Shaping a minibinder against a COQ10 START domain protein

A phenylalanine in a loop, with two tyrosines nearby, marks the binding site on our target, a coenzyme Q-binding protein COQ10 START domain-containing protein from Pseudomonadota. Beside this aromatic patch runs a helix bearing both hydrophobic side chains and arginines.

Target sequence: MVQKAIHRNVIVSYSCEEMYALVSDVAAYHHFLPYCIASEVLSTKGDIAHGQMVFSYFGLTYTVVTKNTMSPNTRIGLSLLQGDIHALEGQWLFKDMQDGHCQVSLDLVVDMHDGMLYRVVNRIIERLADSMVDKFVDRAQQIYGLGEA

Starting design, a 94-residue helical minibinder: SARRRRLARIERIIEEVERLPLSDEARDYLFALLAHVAEYEESPDPSPEQEARYRQAVAELRRFLRDARAGGVEEVNREIARIFDAHAREKLRR

The two are predicted to dock like this:
């Protein structure tokens, strides 16, 4: 069993409240995340939500159900409940950089099976995870980007 | 073992795809082809549909790698971009 760590961050000209709102809205993911064909919130109780996402990529389909632990405007904790990978744990962080900027970070640890398929799939997962932060930045520009081009 | 040899081949192809100056889309597509190859080769009882996907994936992967190795990376990138565009147009027709 092999663990992979994924770390991505960016500083954006949007507030942490704005970026947290986008990332916490799992039900909207299929409208803008590439390869995401379905997304929904399965349940919500207190500060915990269960989110399901289905990704389809040239005949490769995988489903991820996560437990999302919400700390408004600062953190979204992630752990795998169900899916086509062995284990996933991590978080989104939103740090106020002042002057209206936010540092958005995604940190993931993924436990992977030994196998030919998983060795290939992990490369795809790593690139998709890297692109997710950029896609949320693009979405923020679409929704909040008054005066930015 | 046969499994060990297949694993070593998969790893060599992963490393080669990562080294080639491919676009992100082309790299992703080649990894998707390789995933279909790996899925079939690990399947104990593959369906006819899995076998068909495997045969197509092997043929496309070999062709694209051959073309990229021969210095045709830009043409590979363009051809795969056309595959993405055609796929997107098919979904819009729904």
């Amino acid at each position: 069993m092999v663990q992979k760590a994924i770390h991505r961050n960016v500083i954006v000209s949007y507030s942490c409240e704005e970026m947290y709102a986008l990332v916490s809205d799992v039900a909207a993911y299929h409208h803008f995340l590439p390869y995401c064909i379905a997304s929904e919130v399965l349940s919500t109780k207190g500060d915990i939500a269960h989110g399901q996402m289905v990704f389809s990529y040239f005949g490769l389909t995988y489903t991820v159900v996560t437990k999302n632990t919400m700390s408004p405007n600062t953190r979204i904790g992630l752990s795998l409940l169900q899916g086509d990978i062995h284990a996933l744990e991590g978080q989104w962080l939103f740090k106020d950089m002042q002057d209206g900027h936010c540092q958005v970070s995604l940190d993931l640890v993924v436990d992977m099976h030994d196998g030919m398929l998983y060795r290939v799939v992990n490369r795809i997962i790593e690139r998709l995870a890297d692109s997710m932060v950029d896609k949320f930045v693009d979405r923020a520009q679409q929704i909040y980007g008054l005066g930015e081009a | 073992s046969a499994r060990r040899r297949r694993l070593a081949r998969i790893e060599r192809i992963i490393e080669e795809v990562e080294r080639l100056p491919l676009s992100d889309e082309a790299r992703d597509y080649l990894f998707a082809l390789l995933a279909h190859v790996a899925e079939y080769e690990e399947s104990p009882d593959p369906s006819p549909e899995q076998e068909a996907r495997y045969r197509q994936a092997v043929a496309e992967l070999r062709r694209f790698l051959r073309d990229a190795r021969a210095g045709g990376v830009e043409e590979v990138n363009r051809e795969i971009a056309r595959i993405f565009d055609a796929h997107a147009r098919e979904k819009l027709r729904r």

Binder helices 1 and 2 meet that target helix, from M116 to R127, while helices 2 and 4 reach the target's aromatic Y35, Y57 and F58. All structures and binding effects here are computed and would need experiments to confirm them. Each candidate mutates the running best binder, initially the starting design.

We begin with E18S+F31H. Binder E18 forms a salt bridge with target R123, and F31 lies against target V120, R123 and I124. The predicted verdict is a large loss. The variant cannot be placed reliably on the target. Removing a charge pair and making a hydrophobic contact polar could each contribute.

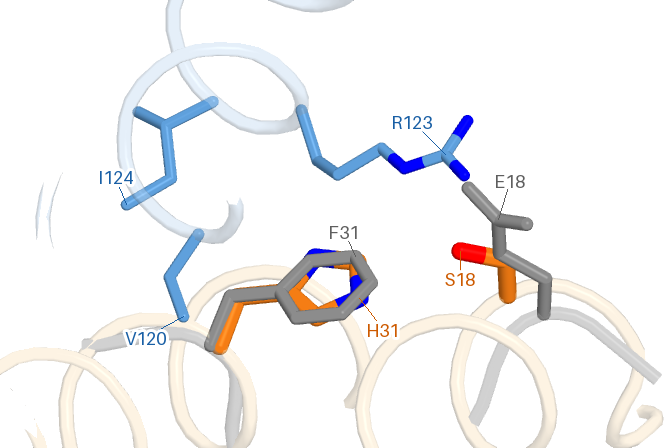
E18S+F31H laid onto the earlier pose near target V120, R123 and I124, with old side chains gray, new ones orange and target residues blue. In every panel, a dashed line is a polar contact in that particular model; the text counts only contacts that most of the models share.

Next is A38K+E41S. Binder A38 touches target M116 and L117, while E41 only grazes M116. In this mutant, modelled binding is greatly diminished. No dependable binding arrangement emerges, perhaps because lysine brings charge into a hydrophobic patch, though the two mutations are not separated.

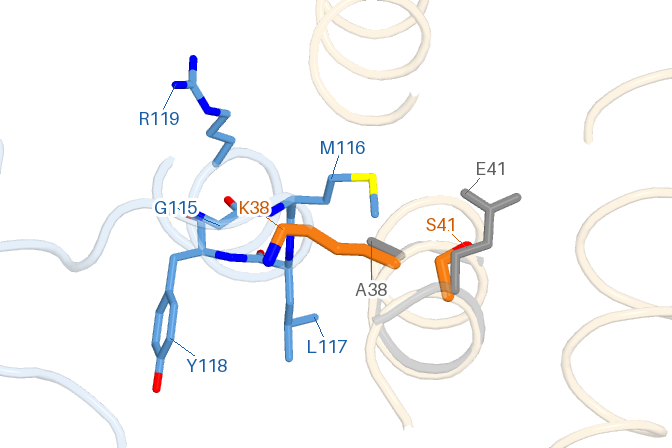
A38K+E41S laid onto the earlier pose near target M116 and L117.

A38L alone changes the same alanine beside target M116 and L117. Of the running best and this variant, the better predicted binder is the variant, so A38L is carried forward. Leucine keeps both partners and probably fills the space more fully. Binder E11 and I14 also gain contact with target M116, while R6 loses it.

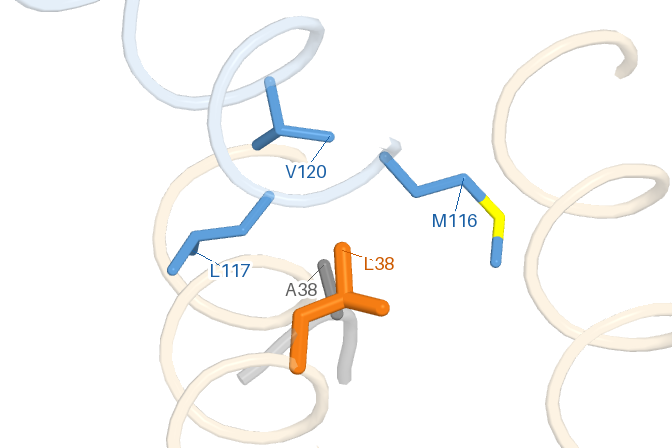
A38L with target M116, L117 and V120.

Now consider D28A+K91L. Binder D28 pairs with target R127, and K91 hydrogen-bonds to the backbone of target L33 and C36. The computed verdict is a loss. A28 only brushes target Y57 and R127, and L91 rests on target Y35. Since binder E25 takes over the salt bridge, the missing lysine hydrogen bonds are a plausible, unproven cause.

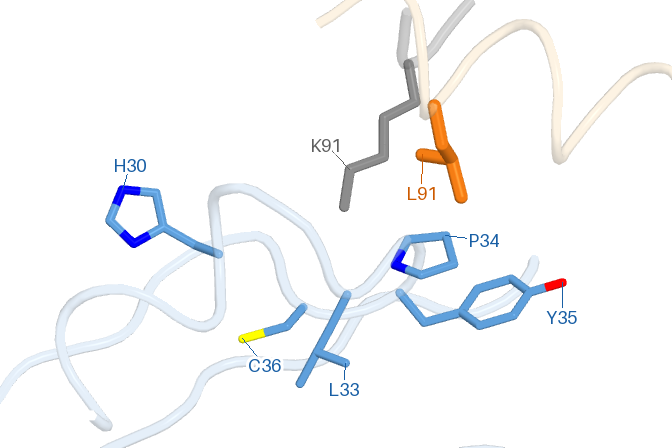
K91L with target L33, Y35 and C36.

F31V+H87Y alters the phenylalanine against target V120 and R123 and the histidine against target Y35 and F58. Predicted binding falls sharply. The binder shifts: V31 meets target M116 and R119, Y87 hydrogen-bonds to the backbone of target F58, and E11 loses its salt bridge. Valine may be too small to replace the ring, though this pair alone cannot show that.

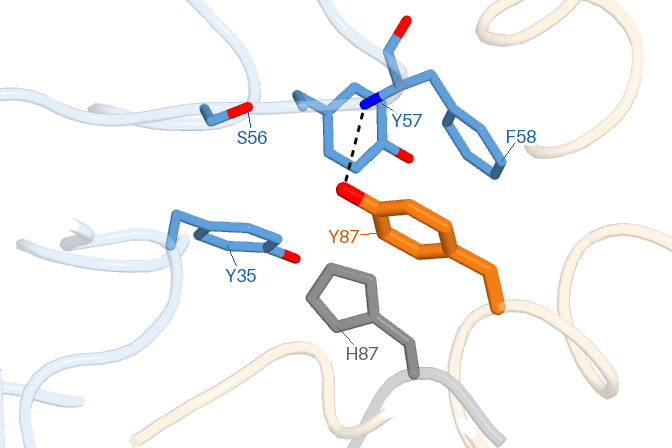
H87Y with target Y35, Y57 and F58.

A88V enlarges a helix 4 residue that has no steady target contact. Of the two designs, the running best is expected to bind better. Valine merely skims target Y35, and the contacts do not explain the decline.

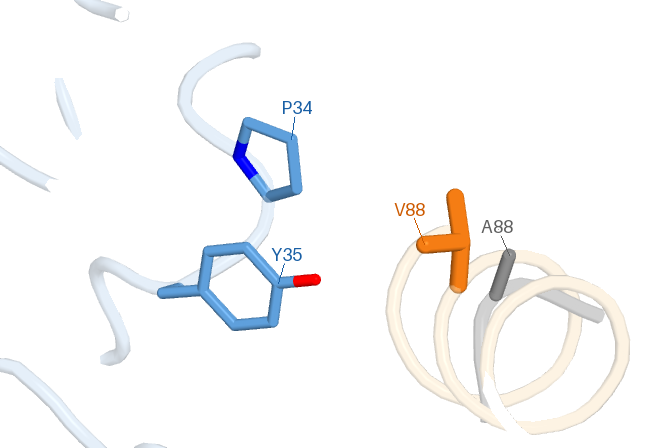
A88V with target P34 and Y35.

I14W replaces a helix 1 isoleucine nestled against target M116, R119 and V120. The modelled result is a large loss. Tryptophan keeps the latter two partners but loses M116, and binder E11 no longer pairs with target R119. The bulky ring probably disturbs the fit around it.

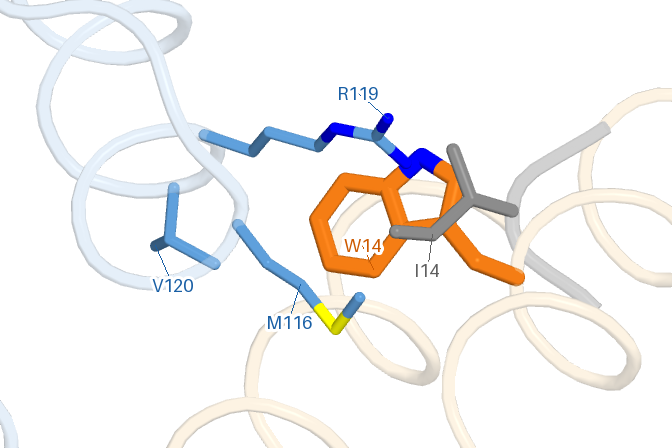
I14W with target M116, R119 and V120.

A35D+H36Q changes two helix 2 residues that touch target L60. Binder H36 also contacts target G59 and hydrogen-bonds to the backbone of target F58. Computed binding is much weaker. No reliable placement is found. A carboxylate beside a leucine is likely costly, and losing the histidine may add to the cost.

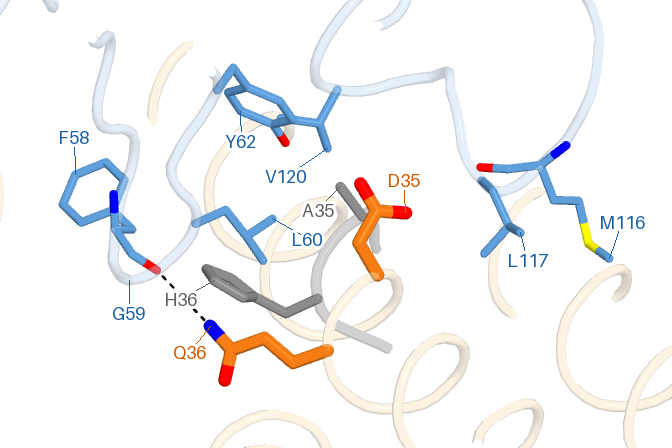
A35D+H36Q with target F58, G59 and L60.

In D24Q+A35K, the original aspartate forms a salt bridge with target R127 and the alanine touches target L60. The running best is the better predicted binder by far. Again the complex is uncertain. Both charges have now fared poorly at binder position 35, suggesting that it suits a small nonpolar residue, although neither was tried alone.

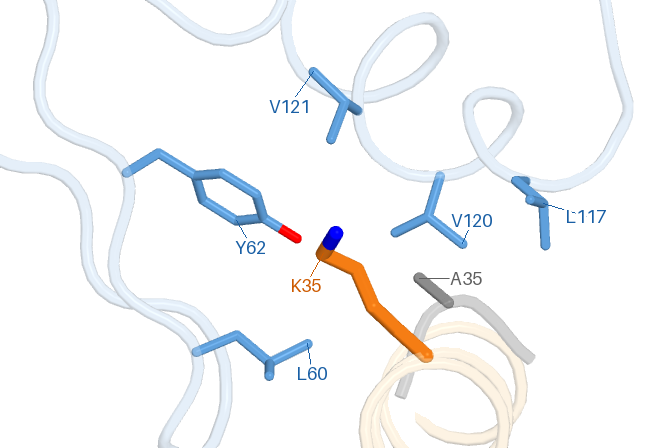
A35K with target L60, L117 and V120.

E11I replaces a glutamate that lies against target M116 and pairs with target R119. The predicted verdict is a large loss. Isoleucine retains the methionine contact but cannot form the salt bridge, which is the likely reason. Some distant contacts also disappear, including that of binder H87 with target Y35.

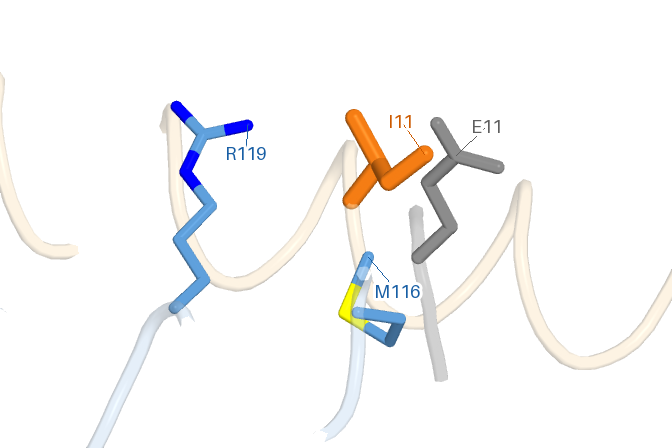
E11I with target M116 and R119.

D24Q+Y29W changes the aspartate paired with target R127 and a tyrosine resting on target F58. The mutant's modelled binding is greatly diminished. Q24 and W29 keep those respective neighbours, but the salt bridge is gone. The lost charge, the larger ring or both could be responsible.

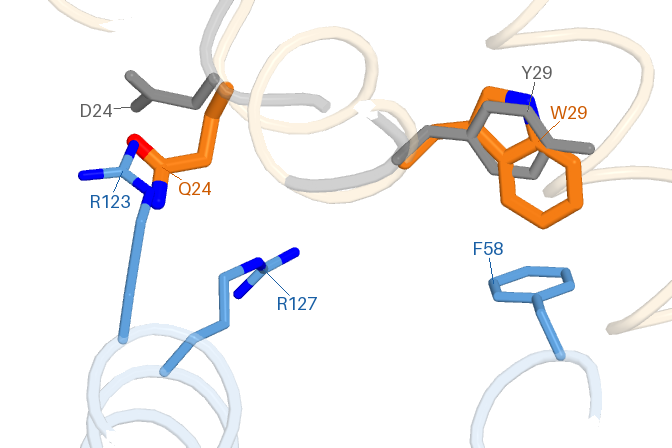
D24Q+Y29W with target F58, R123 and R127.

H87W returns to the histidine against target Y35 and F58. Between this variant and the running best, the prediction strongly favors the running best. Tryptophan touches the same two residues, so the contacts give no explanation, though its fused rings may fit poorly.

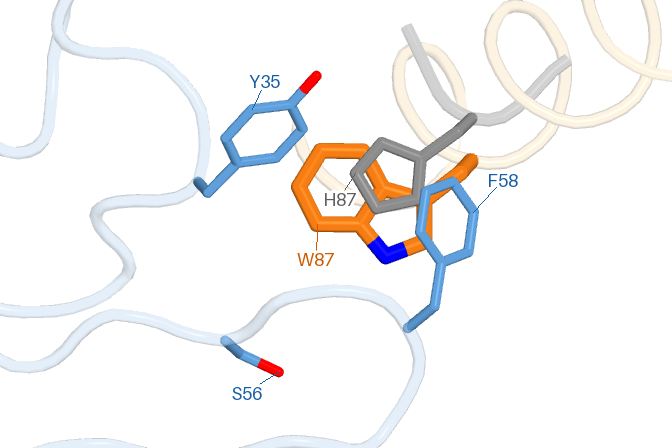
H87W with target Y35, S56 and F58.

In L34T+F84W, the original leucine contacts target V120 and the phenylalanine contacts target Y57 and F58. The computed result is a large loss. T34 has no steady partner and binder I14 also loses target V120, while W84 adds target Y35. Poorer coverage of the target helix or crowding at the aromatic patch might account for it.

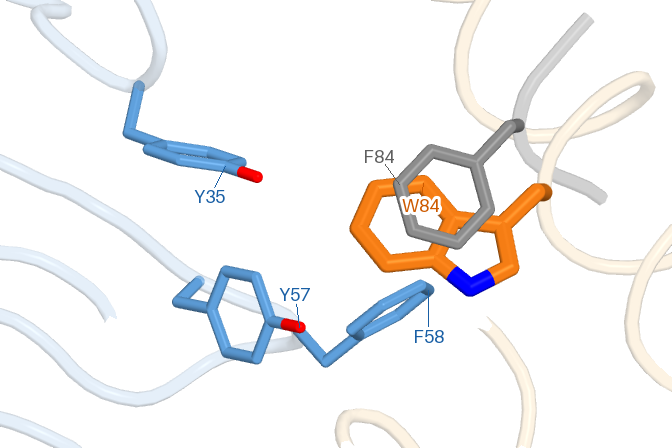
F84W with target Y35, Y57 and F58.

D28A+F84E replaces the aspartate paired with target R127 and that same phenylalanine on target Y57 and F58. Predicted binding is enhanced, and both mutations join A38L in the running best. E84 keeps the old contacts and hydrogen-bonds to target Y35 and Y57, while A28 sits against target Y57 and R127. Elsewhere, binder Y29 gains a backbone hydrogen bond with target Y57, and E18 a salt bridge with target R123. Tyrosines carry hydroxyl groups, so an aromatic patch can welcome a polar partner. That may explain the gain, but neither mutation can be credited alone.

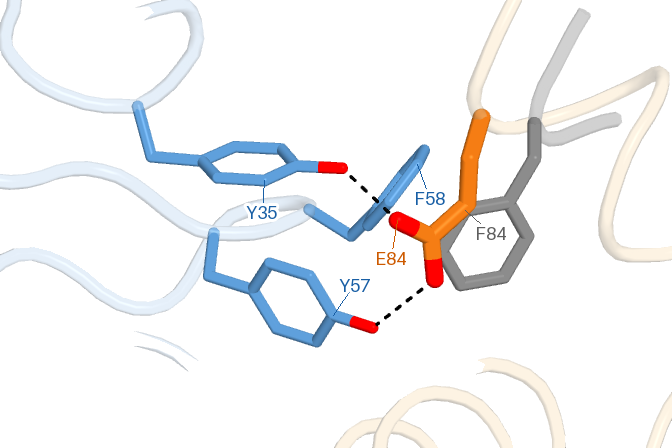
F84E with target Y35, Y57 and F58.

H87Y+A88V changes the histidine on target Y35 and F58 and an alanine that now touches target P34. Neither this variant nor the running best is clearly the better predicted binder, so the running best stays. Y87 adds target Y57 and hydrogen-bonds to the backbone of target S56 and F58, and V88 meets target P34 and Y35. However, binder K91 loses its bonds to the backbone of target H30 and L33, which may offset those additions.

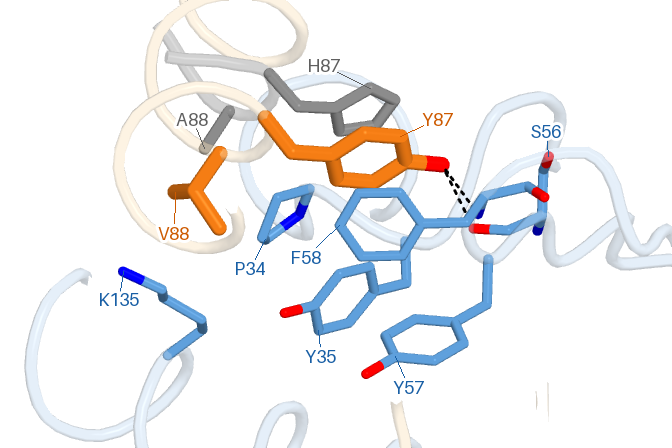
H87Y+A88V with target P34, Y35, S56, Y57 and F58.

E75L+H87Y combines the same histidine mutation with one at a glutamate lacking steady target contact. The modelled verdict is about neutral, and neither is kept. L75 finds no partner either. Y87 makes the same new bonds while K91 loses the same ones, suggesting an even trade.

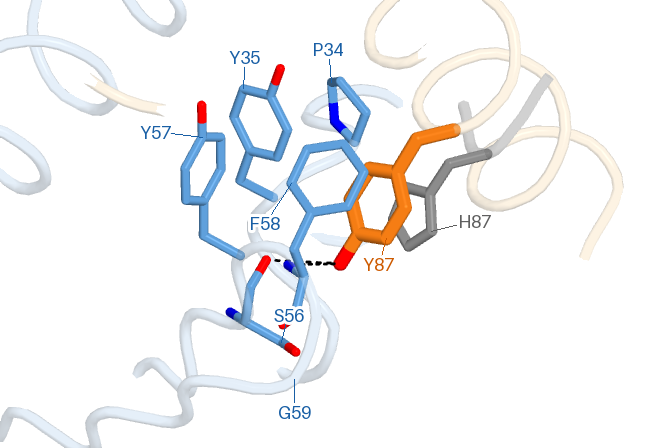
H87Y with target Y35, S56, Y57, F58 and G59.

E15D+H87Y pairs it instead with the shortening of a glutamate that hardly reaches target R119. Computed binding is roughly preserved, and the running best stands. D15 forms a salt bridge with that arginine, the exchange of bonds at binder positions 87 and 91 recurs, and F31 loses target I124. New contacts apparently need not help when others give way.

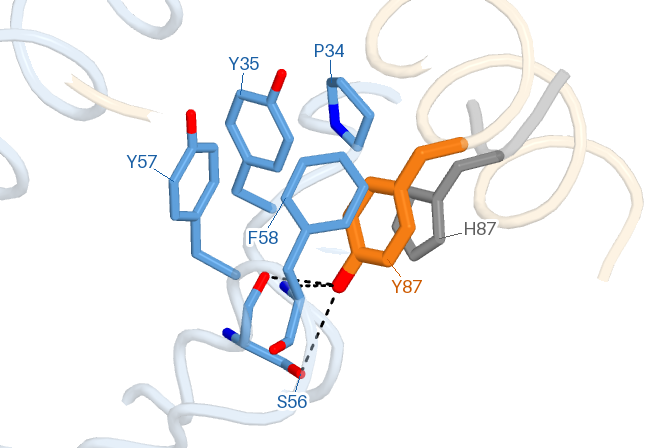
H87Y with target P34, Y35, S56, Y57 and F58.

The best design overall is D28A+A38L+F84E, predicted to bind far better than the start, with a confidently modelled interface.

Final sequence: SARRRRLARIERIIEEVERLPLSDEARAYLFALLAHVLEYEESPDPSPEQEARYRQAVAELRRFLRDARAGGVEEVNREIARIEDAHAREKLRR

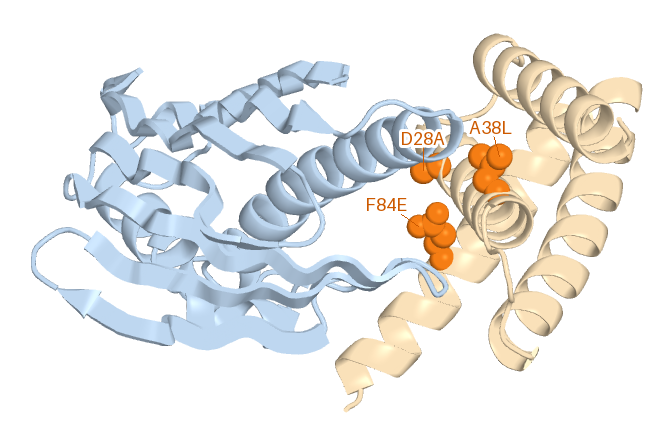
The final complex, with the target pale blue, the binder pale orange and side chains that differ from the start as orange spheres.

Along the target helix, the predictions favor well-fitted hydrophobic side chains: binder L38 against target M116 and L117, I14 against target M116 and V120, and probably the F31 ring against target V120 and I124. They also favor acidic partners for the neighbouring arginines, most clearly binder E11 for target R119. Near target L60, the favored design retains a small A35 and the backbone hydrogen bond made by H36.

At the aromatic patch, the predictions favor binder E84 together with A28, with the glutamate bonding to both target tyrosines and K91 reaching the backbone of the target loop. Binder position 87 appears to accept histidine or tyrosine. The predictions argue against tryptophan at binder positions 14 and 87, against trading E11 for a hydrophobic residue and, on the weaker evidence of paired mutations, against charge at positions 35 and 38.